# Design review: a nanobody against a thyroglobulin type-1 domain

The surface covered by this nanobody combined short strands with several loops, presenting hydrophobic side chains, acidic groups and exposed backbone. It belonged to a thyroglobulin type-1 domain-containing protein from Percomorphaceae. All structures and binding outcomes here were computational estimates, and none was measured.

Target sequence: LNTVSVLLTTSTCFHTRPKTPCEHHKERAQATGSQGYPVAGAYVPQCDADGLYIPLQCHTSTGYCWCVNKDGQERAGTRTPPGSQPKDCVKPGETVGFR

Starting nanobody: QVQLQESGGGLVQPGGSLRLSCAASGLKSVIYMMSWYRQAPGKERELVATTMDGGSFEQYADSVKGRFTISRDNAKNTVSLQMNSLKPEDTAVYYCNLLAFDRYSVEAYWGQGTQVTVSS

Co-folded model of the target and the binder:
Amino acid sequence: LNTVSVLLTTSTCFHTRPKTPCEHHKERAQATGSQGYPVAGAYVPQCDADGLYIPLQCHTSTGYCWCVNKDGQERAGTRTPPGSQPKDCVKPGETVGFR
Amino acid sequence: QVQLQESGGGLVQPGGSLRLSCAASGLKSVIYMMSWYRQAPGKERELVATTMDGGSFEQYADSVKGRFTISRDNAKNTVSLQMNSLKPEDTAVYYCNLLAFDRYSVEAYWGQGTQVTVSS
Repeated sequence: LNTVSVLLTTSTCFHTRPKTPCEHHKERAQATGSQGYPVAGAYVPQCDADGLYIPLQCHTSTGYCWCVNKDGQERAGTRTPPGSQPKDCVKPGETVGFR
Repeated sequence: QVQLQESGGGLVQPGGSLRLSCAASGLKSVIYMMSWYRQAPGKERELVATTMDGGSFEQYADSVKGRFTISRDNAKNTVSLQMNSLKPEDTAVYYCNLLAFDRYSVEAYWGQGTQVTVSS
């Protein structure tokens, strides 16, 4: 009998599931420095509610963004500098935003 | 459906201050880029300030650096623009912009605009 299955079938509250690779990556990126704080300026992966990498990833301290595959690996040619419109990682060949 | 509601515009003397606010409702995506743009009469809309949800990134147009500060209140899904040391050339309609990203879609949203007038 799987305890997680029982909780999902008998409960209306939130449950923990095993961490995904994206969530482990995020946890490592948030690892504390010498004073128990995250390393300043570190890239912290963005994971969706299912724990999968969001196709657009941003370094939220610098403003660089890029597209990733499902394993979190950067797609060549997709990195955008701060202040530029990010790529539309869902619709290839388009940039996000409006003129 | 995402909606943006701007507030805080008005008439102010040179050297004065205003605080613009933009409240977002209906958000469903995980990453948000939040920006303020402005458009003066006869000019193109220009980026004023940008920030990202979940981090410390802030970027400003050169003309407003040191005078304007963008900030977020994620609990209320609100982005604000504190505008200090206002000058007549800051006169414009100010627009809130939100880019929302998730696994399946990318969407852009704009507010209706709020007028800022800097005059003696």

Numbering is sequential along each chain, with no antibody scheme applied. At the start, the binder's CDR1 lay against target Gln46 and Ile54, while CDR2 followed the target segment from Cys58 to Gly63. CDR3 spanned from target Asp48 and Asp50 across Leu56 to Pro86, Asp88 and Val96. Each trial was built on and compared with the best design so far, called the reference.

## CDR2 and the surface around target Thr60

The first trial changed methionine 52 to phenylalanine in CDR2, and predicted binding was weaker. Met52 had rested against target Cys58, Thr60 and Gly63, whereas the variant could not be placed reliably. A flexible thioether chain may have followed this surface better than a rigid aromatic ring could. The starting design remained the reference.

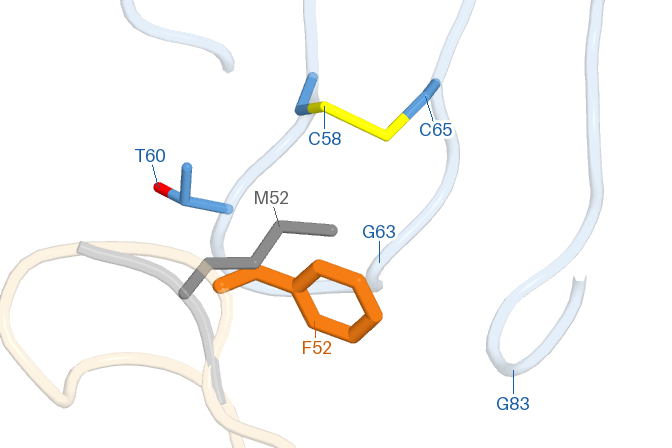
Methionine 52 (gray) to phenylalanine (orange), with the variant laid onto the earlier pose beside target Cys58, Thr60 and Gly63 (blue). In every panel, a dashed line is a polar contact in that particular model; the description keeps to bonds found in a majority of the models.

Changing glycine 54 to asparagine and glycine 55 to tyrosine, both in CDR2, left predicted binding about the same. Gly54 had made a backbone hydrogen bond to target Thr60, but Asn54 found no consistent partner. Where Gly55 had only grazed Thr60, Tyr55 lay against target Gln46 and hydrogen-bonded to the backbone of Cys47.

The binder also shifted. Among other changes, its Met33 moved from target Pro86 to Leu56, and its Val30 and Ile31 lost their respective contacts with target Ile54 and Gln46. Gains and losses apparently balanced, and neither replacement was kept.

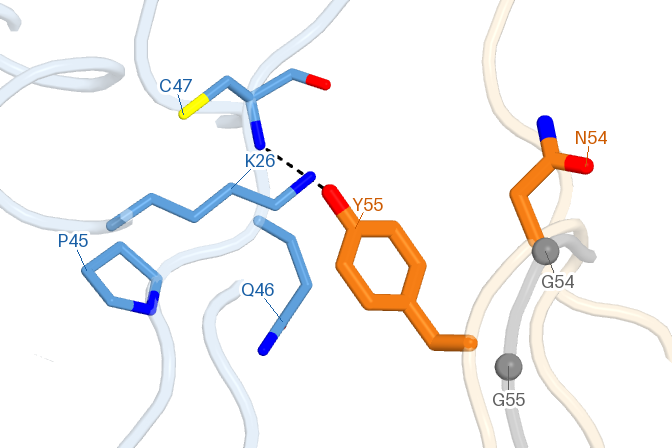
Glycine 54 to asparagine and glycine 55 to tyrosine, with the old binder laid onto the new pose near target Pro45, Gln46 and Cys47.

Further along CDR2, serine 56 to asparagine made no appreciable difference to expected affinity. Ser56 had shared a backbone-to-backbone hydrogen bond with target Thr60, which Asn56 merely brushed, and binder Met52 lost contact with target Gly63. That hydrogen bond therefore seemed dispensable on its own. The reference kept its serine.

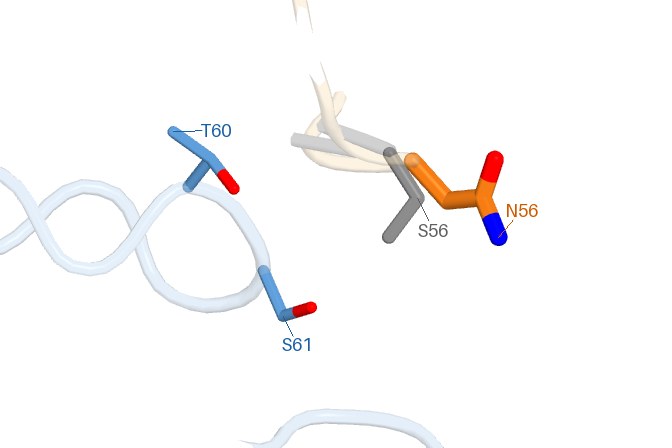
Serine 56 to asparagine, beside target Thr60 and Ser61.

The next trial combined phenylalanine 57 to isoleucine in CDR2 with phenylalanine 101 to valine in CDR3, and the modelled interface deteriorated sharply. Phe57 had covered target Ser61, Thr62, Gly63 and Pro82 while its backbone bonded to that of Thr60. Phe101 had contacted target Leu56, Pro86 and Val96. No dependable pose emerged for the variant. Exchanging broad rings for smaller, branched side chains plausibly removed too much packing, but the cost could not be divided between the sites. Both replacements were dropped.

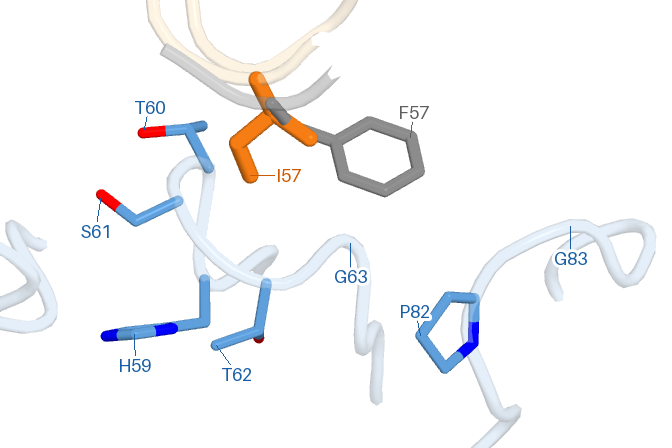
Phenylalanine 57 to isoleucine, with the variant overlaid on the earlier pose near target Thr60, Ser61, Thr62, Gly63 and Pro82.

## CDR3, CDR1 and the target's acidic loops

Serine 105 to glycine, in CDR3, was predicted to improve binding. Ser105 had lain at the fringe of the interface near target Val90, and Gly105 made only glancing contact with target Asp88 and Val90. Elsewhere, binder Arg103 stopped resting on target Pro55. These contacts did not explain the gain, although glycine's backbone freedom may have eased the loop's conformation. This variant became the reference.

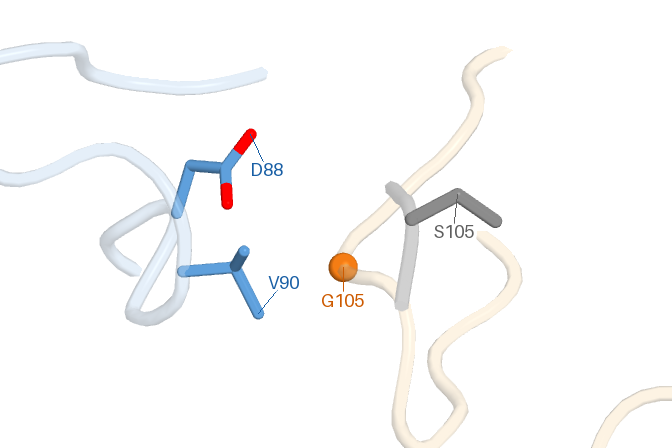
Serine 105 to glycine, near target Asp88 and Val90.

With isoleucine 31 to leucine in CDR1, predicted binding was stronger. Ile31 had sat against target Gln46 and Ile54; Leu31 retained Gln46 and reached Cys58 in place of Ile54. The two side chains are equal in size, but leucine branches farther from the backbone, so the benefit probably came from shape. Leu31 was carried forward alongside Gly105.

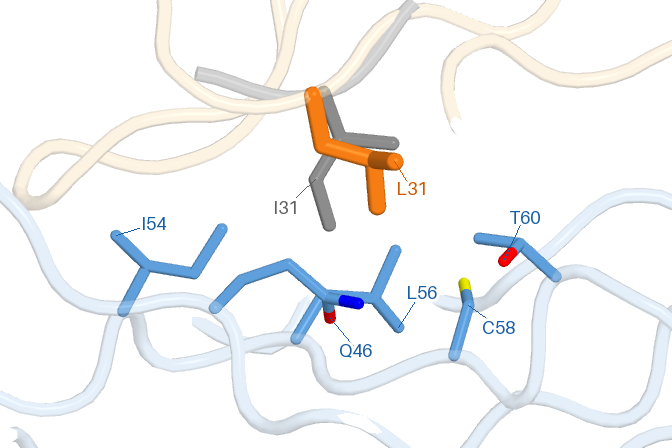
Isoleucine 31 to leucine, among target Gln46, Ile54, Leu56 and Cys58.

In CDR3, aspartate 102 to glutamate was expected to reduce affinity. Asp102 had only skirted target Ile54 and Pro55, and Glu102 just brushed Pro55. Binder Leu31 actually gained contacts with target Ile54 and Leu56, so the interface offered no clear reason for the decline. With charge unchanged, the shorter side chain may simply have suited the loop better. Aspartate stayed.

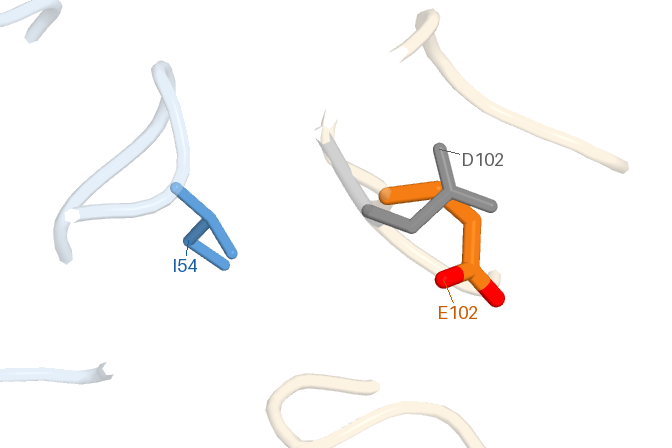
Aspartate 102 to glutamate, beside target Ile54.

At the neighbouring CDR3 position, arginine 103 to asparagine made predicted binding much weaker. Arg103 had formed salt bridges with target Asp48 and Asp50 and also lay against the latter. The variant had no reliable placement. Short, neutral asparagine offers neither arginine's reach nor its charge, which suggested that pairing with this acidic loop helped anchor the binder. Arginine was retained.

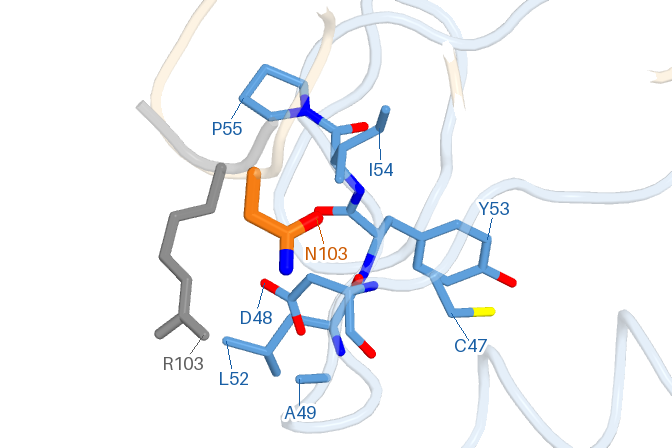
Arginine 103 to asparagine, with the variant superimposed on the earlier pose near target Asp48, Ala49, Leu52 and Pro55.

When leucine 31 was changed to valine in CDR1, the modelled interface deteriorated. Leu31 had reached target Gln46 and Cys58, but Val31 held no lasting contact, and binder Val30 also lost target Gln46. A new salt bridge between binder Glu107 and target Arg99 evidently did not compensate. Valine was probably too short for the site, and leucine remained.

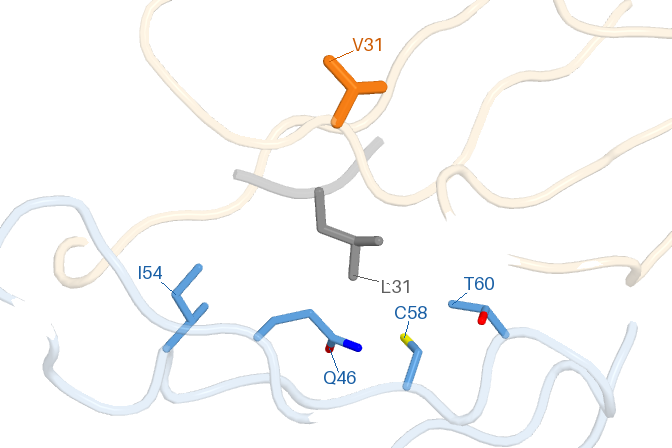
Leucine 31 to valine, with target Gln46, Ile54, Cys58 and Thr60.

The CDR3 replacement valine 106 to serine left expected affinity essentially unchanged. Val106 had leaned on target Asp88, which the smaller, polar serine scarcely reached. Contact between a nonpolar side chain and this acidic residue apparently contributed little. The reference was left as it was.

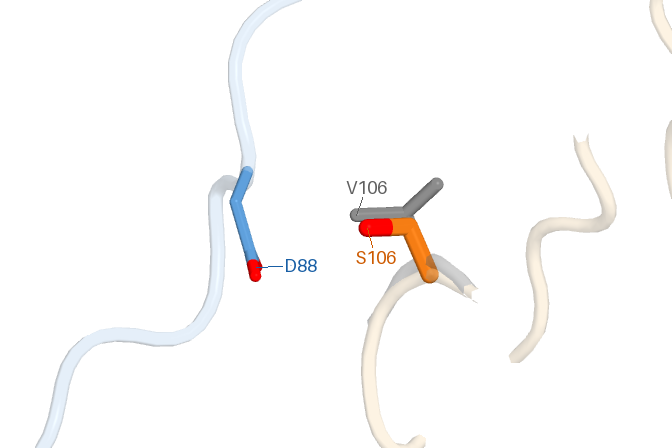
Valine 106 to serine, next to target Asp88.

Aspartate 102 to tryptophan, also in CDR3, was predicted to impair binding. Despite its size, Trp102 remained as marginal to target Ile54 and Pro55 as aspartate had been. Binder Leu31 gained contact with target Ile54, and binder Phe101 with target Val96, so the contacts again left the result unexplained. Taken with the glutamate trial, it suggested a role for Asp102 in shaping its own loop. The replacement was discarded.

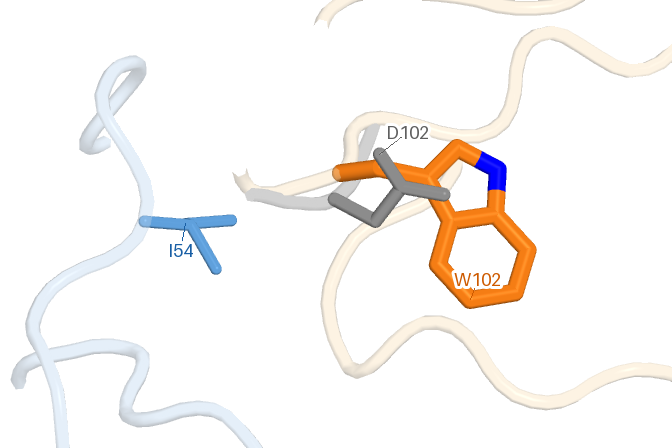
Aspartate 102 to tryptophan, beside target Ile54.

## CDR1 and CDR3 around target Ile54 and Leu56

Valine 30 to histidine in CDR1 was paired with glycine 105 to phenylalanine in CDR3, and predicted binding was far weaker. Val30 had nestled against target Gln46, Asp48 and Ile54, while Gly105 had lain just within reach of target Asp88 and Val90. The variant's pose was too uncertain to interpret. Histidine may have crowded the CDR1 site, or phenylalanine may have disturbed CDR3; the trial could not distinguish these possibilities. Neither was adopted.

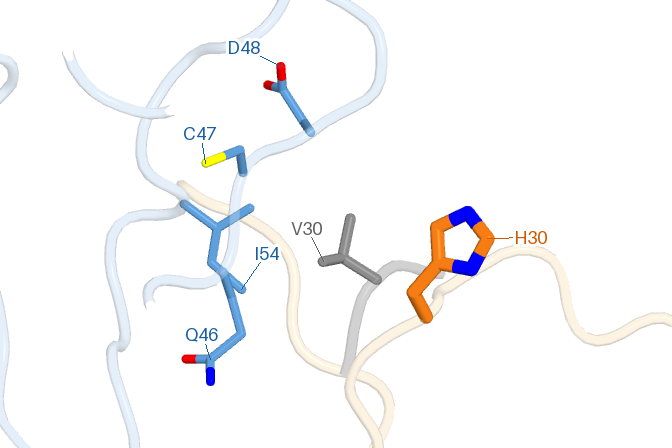
Valine 30 to histidine, with the variant laid onto the earlier pose beside target Gln46, Cys47, Asp48 and Ile54.

Together, leucine 31 to asparagine in CDR1 and valine 106 to tyrosine in CDR3 were expected to reduce affinity greatly. Val106 had contacted target Asp88, whereas Tyr106 spread over target Leu56, Pro86, Lys87 and Asp88 and hydrogen-bonded to the backbones of Pro86 and Lys87.

However, the binder moved. Asn31 gave up leucine's contacts with target Gln46 and Cys58 and only grazed Ile54, while binder Val30 lost target Gln46, Asp48 and Ile54. The new CDR3 contacts seemed unable to make up for a disengaged CDR1, though either replacement could have caused the shift. The pair was set aside.

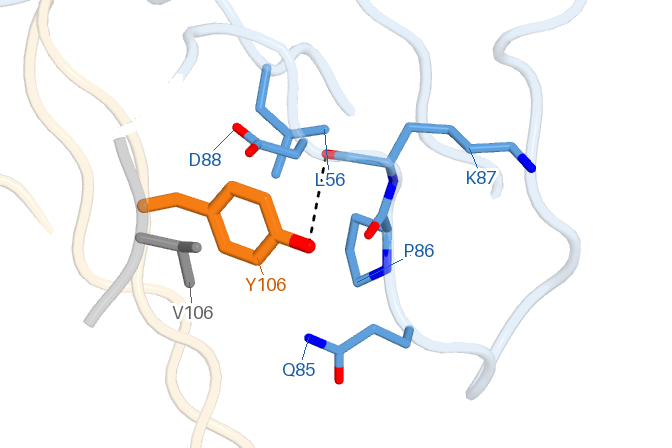
Valine 106 to tyrosine, among target Leu56, Pro86, Lys87 and Asp88.

After the CDR1 replacement leucine 31 to proline, the modelled interface deteriorated severely. Pro31 still met target Gln46 but exchanged Cys58 for Ile54, and binder Val30 lost its hold on target Gln46, Asp48 and Ile54. Proline restricts the backbone and lacks an amide hydrogen, so it may have bent the loop enough to displace its neighbour. The reference kept Leu31.

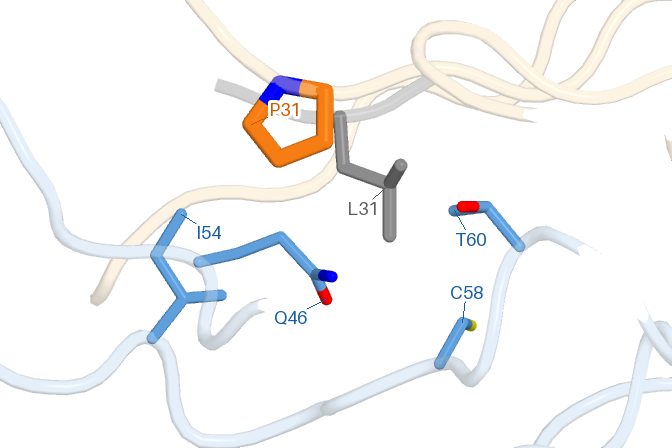
Leucine 31 to proline, with target Gln46, Ile54, Cys58 and Thr60.

Within CDR3, phenylalanine 101 to isoleucine was combined with alanine 108 to serine, and the modelled interface improved. Phe101 had lain against target Leu56 and Pro86, while Ile101 kept only Leu56. Binder position 108 had no persistent target contact before or after. Binder Met33 and Val106 also lost target Pro86 and Asp88, respectively.

These changes did not account for the gain, and neither replacement could be credited alone. The result did suggest that an aliphatic side chain could suffice against target Leu56. Both replacements entered the reference.

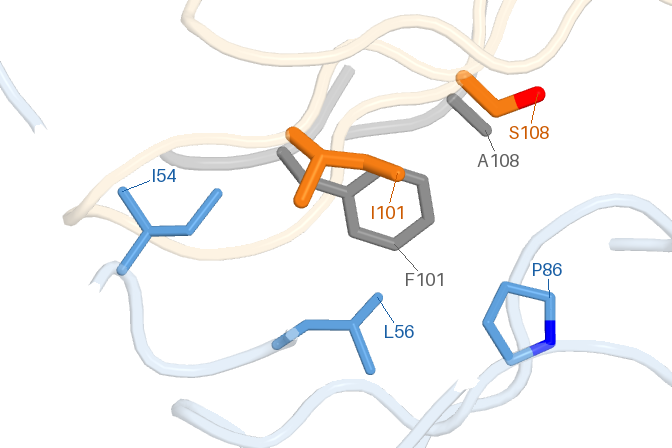
Phenylalanine 101 to isoleucine and alanine 108 to serine, with target Ile54, Leu56 and Pro86.

## The CDR2 turn

Glycine 55 to isoleucine was predicted to impair binding severely. Gly55 had only skimmed target Thr60 and Ser61, and Ile55 pressed directly against Thr60. At the same time, the backbone hydrogen bonds from binder Gly54 and Ser56 to that threonine disappeared, and binder Val30 lost target Gln46.

Branching close to the backbone may have distorted the turn. Bulk alone was a less likely explanation, since tyrosine had been tolerated here, albeit alongside Asn54 and in a shifted pose. Glycine was retained.

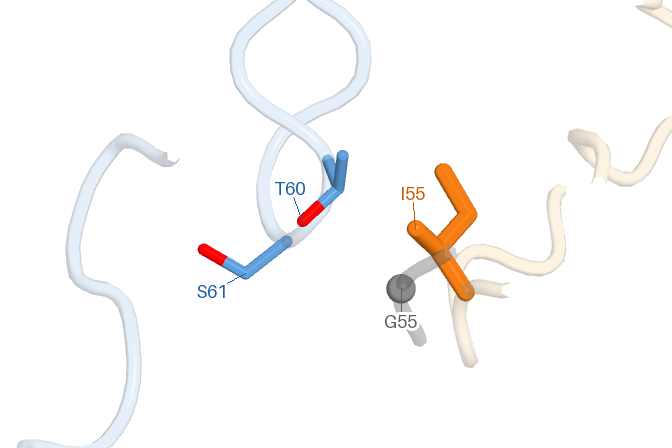
Glycine 55 to isoleucine, beside target Thr60 and Ser61.

In the same turn, aspartate 53 to serine gave weaker predicted binding. Both residues made only marginal contact with target Thr60, and binder Val30 gained a contact with target Cys47, so nothing at the interface explained the loss. Aspartate may have supported the turn from within the binder. The replacement was not kept.

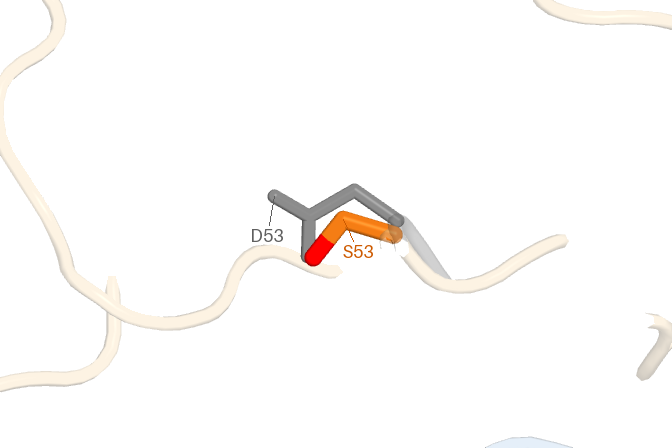
Aspartate 53 to serine, with no target residue close enough to be drawn.

## The interface as a whole

The best design overall carried isoleucine 31 to leucine, phenylalanine 101 to isoleucine, serine 105 to glycine and alanine 108 to serine. Its predicted binding was far stronger than that of the starting nanobody, and its interface was modelled with confidence.

Final nanobody: QVQLQESGGGLVQPGGSLRLSCAASGLKSVLYMMSWYRQAPGKERELVATTMDGGSFEQYADSVKGRFTISRDNAKNTVSLQMNSLKPEDTAVYYCNLLAIDRYGVESYWGQGTQVTVSS

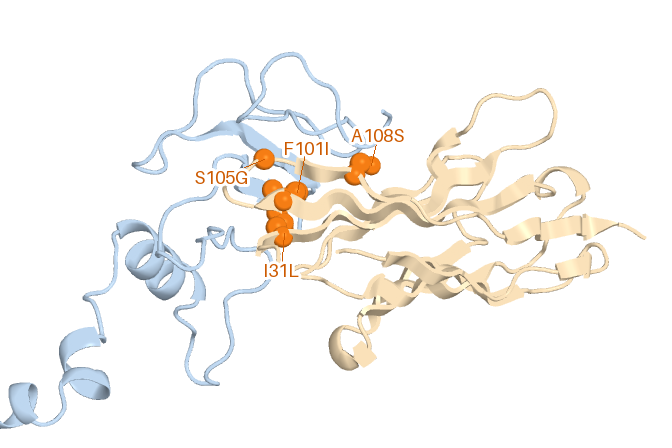
The whole final complex, with the target in pale blue, the binder in pale orange and side chains that differ from the start as orange spheres.

In CDR1, the predictions favored aliphatic side chains of a particular shape: Val30 against target Gln46, Asp48 and Ile54, and Leu31 reaching target Gln46 and Cys58. In CDR2, they favored flexible Met52 over target Cys58, Thr60 and Gly63, with the backbones of binder Gly54, Ser56 and Phe57 hydrogen-bonding to target Thr60. Binder Phe57, never replaced alone, covered target Ser61 to Gly63 and Pro82, while binder Gln59 bonded to the backbone of target Gly83.

In CDR3, they favored long, positively charged Arg103 opposite target Asp48 and Asp50, a hydrophobic residue at 101 against target Leu56, and glycine at 105. Binder Leu99, Val106 and framework Tyr37 completed the final interface on target Pro86, Val96 and Phe98, respectively, although position 106 had earlier tolerated serine.

The predictions disfavored valine or proline at binder position 31, phenylalanine at 52, isoleucine at 55 and a short, neutral residue at 103. They also favored leaving binder Asp53 and Asp102 in place despite their slight contact with the target. Added contacts brought no predicted gain when they came at the expense of CDR1 packing or the CDR2 backbone bonds.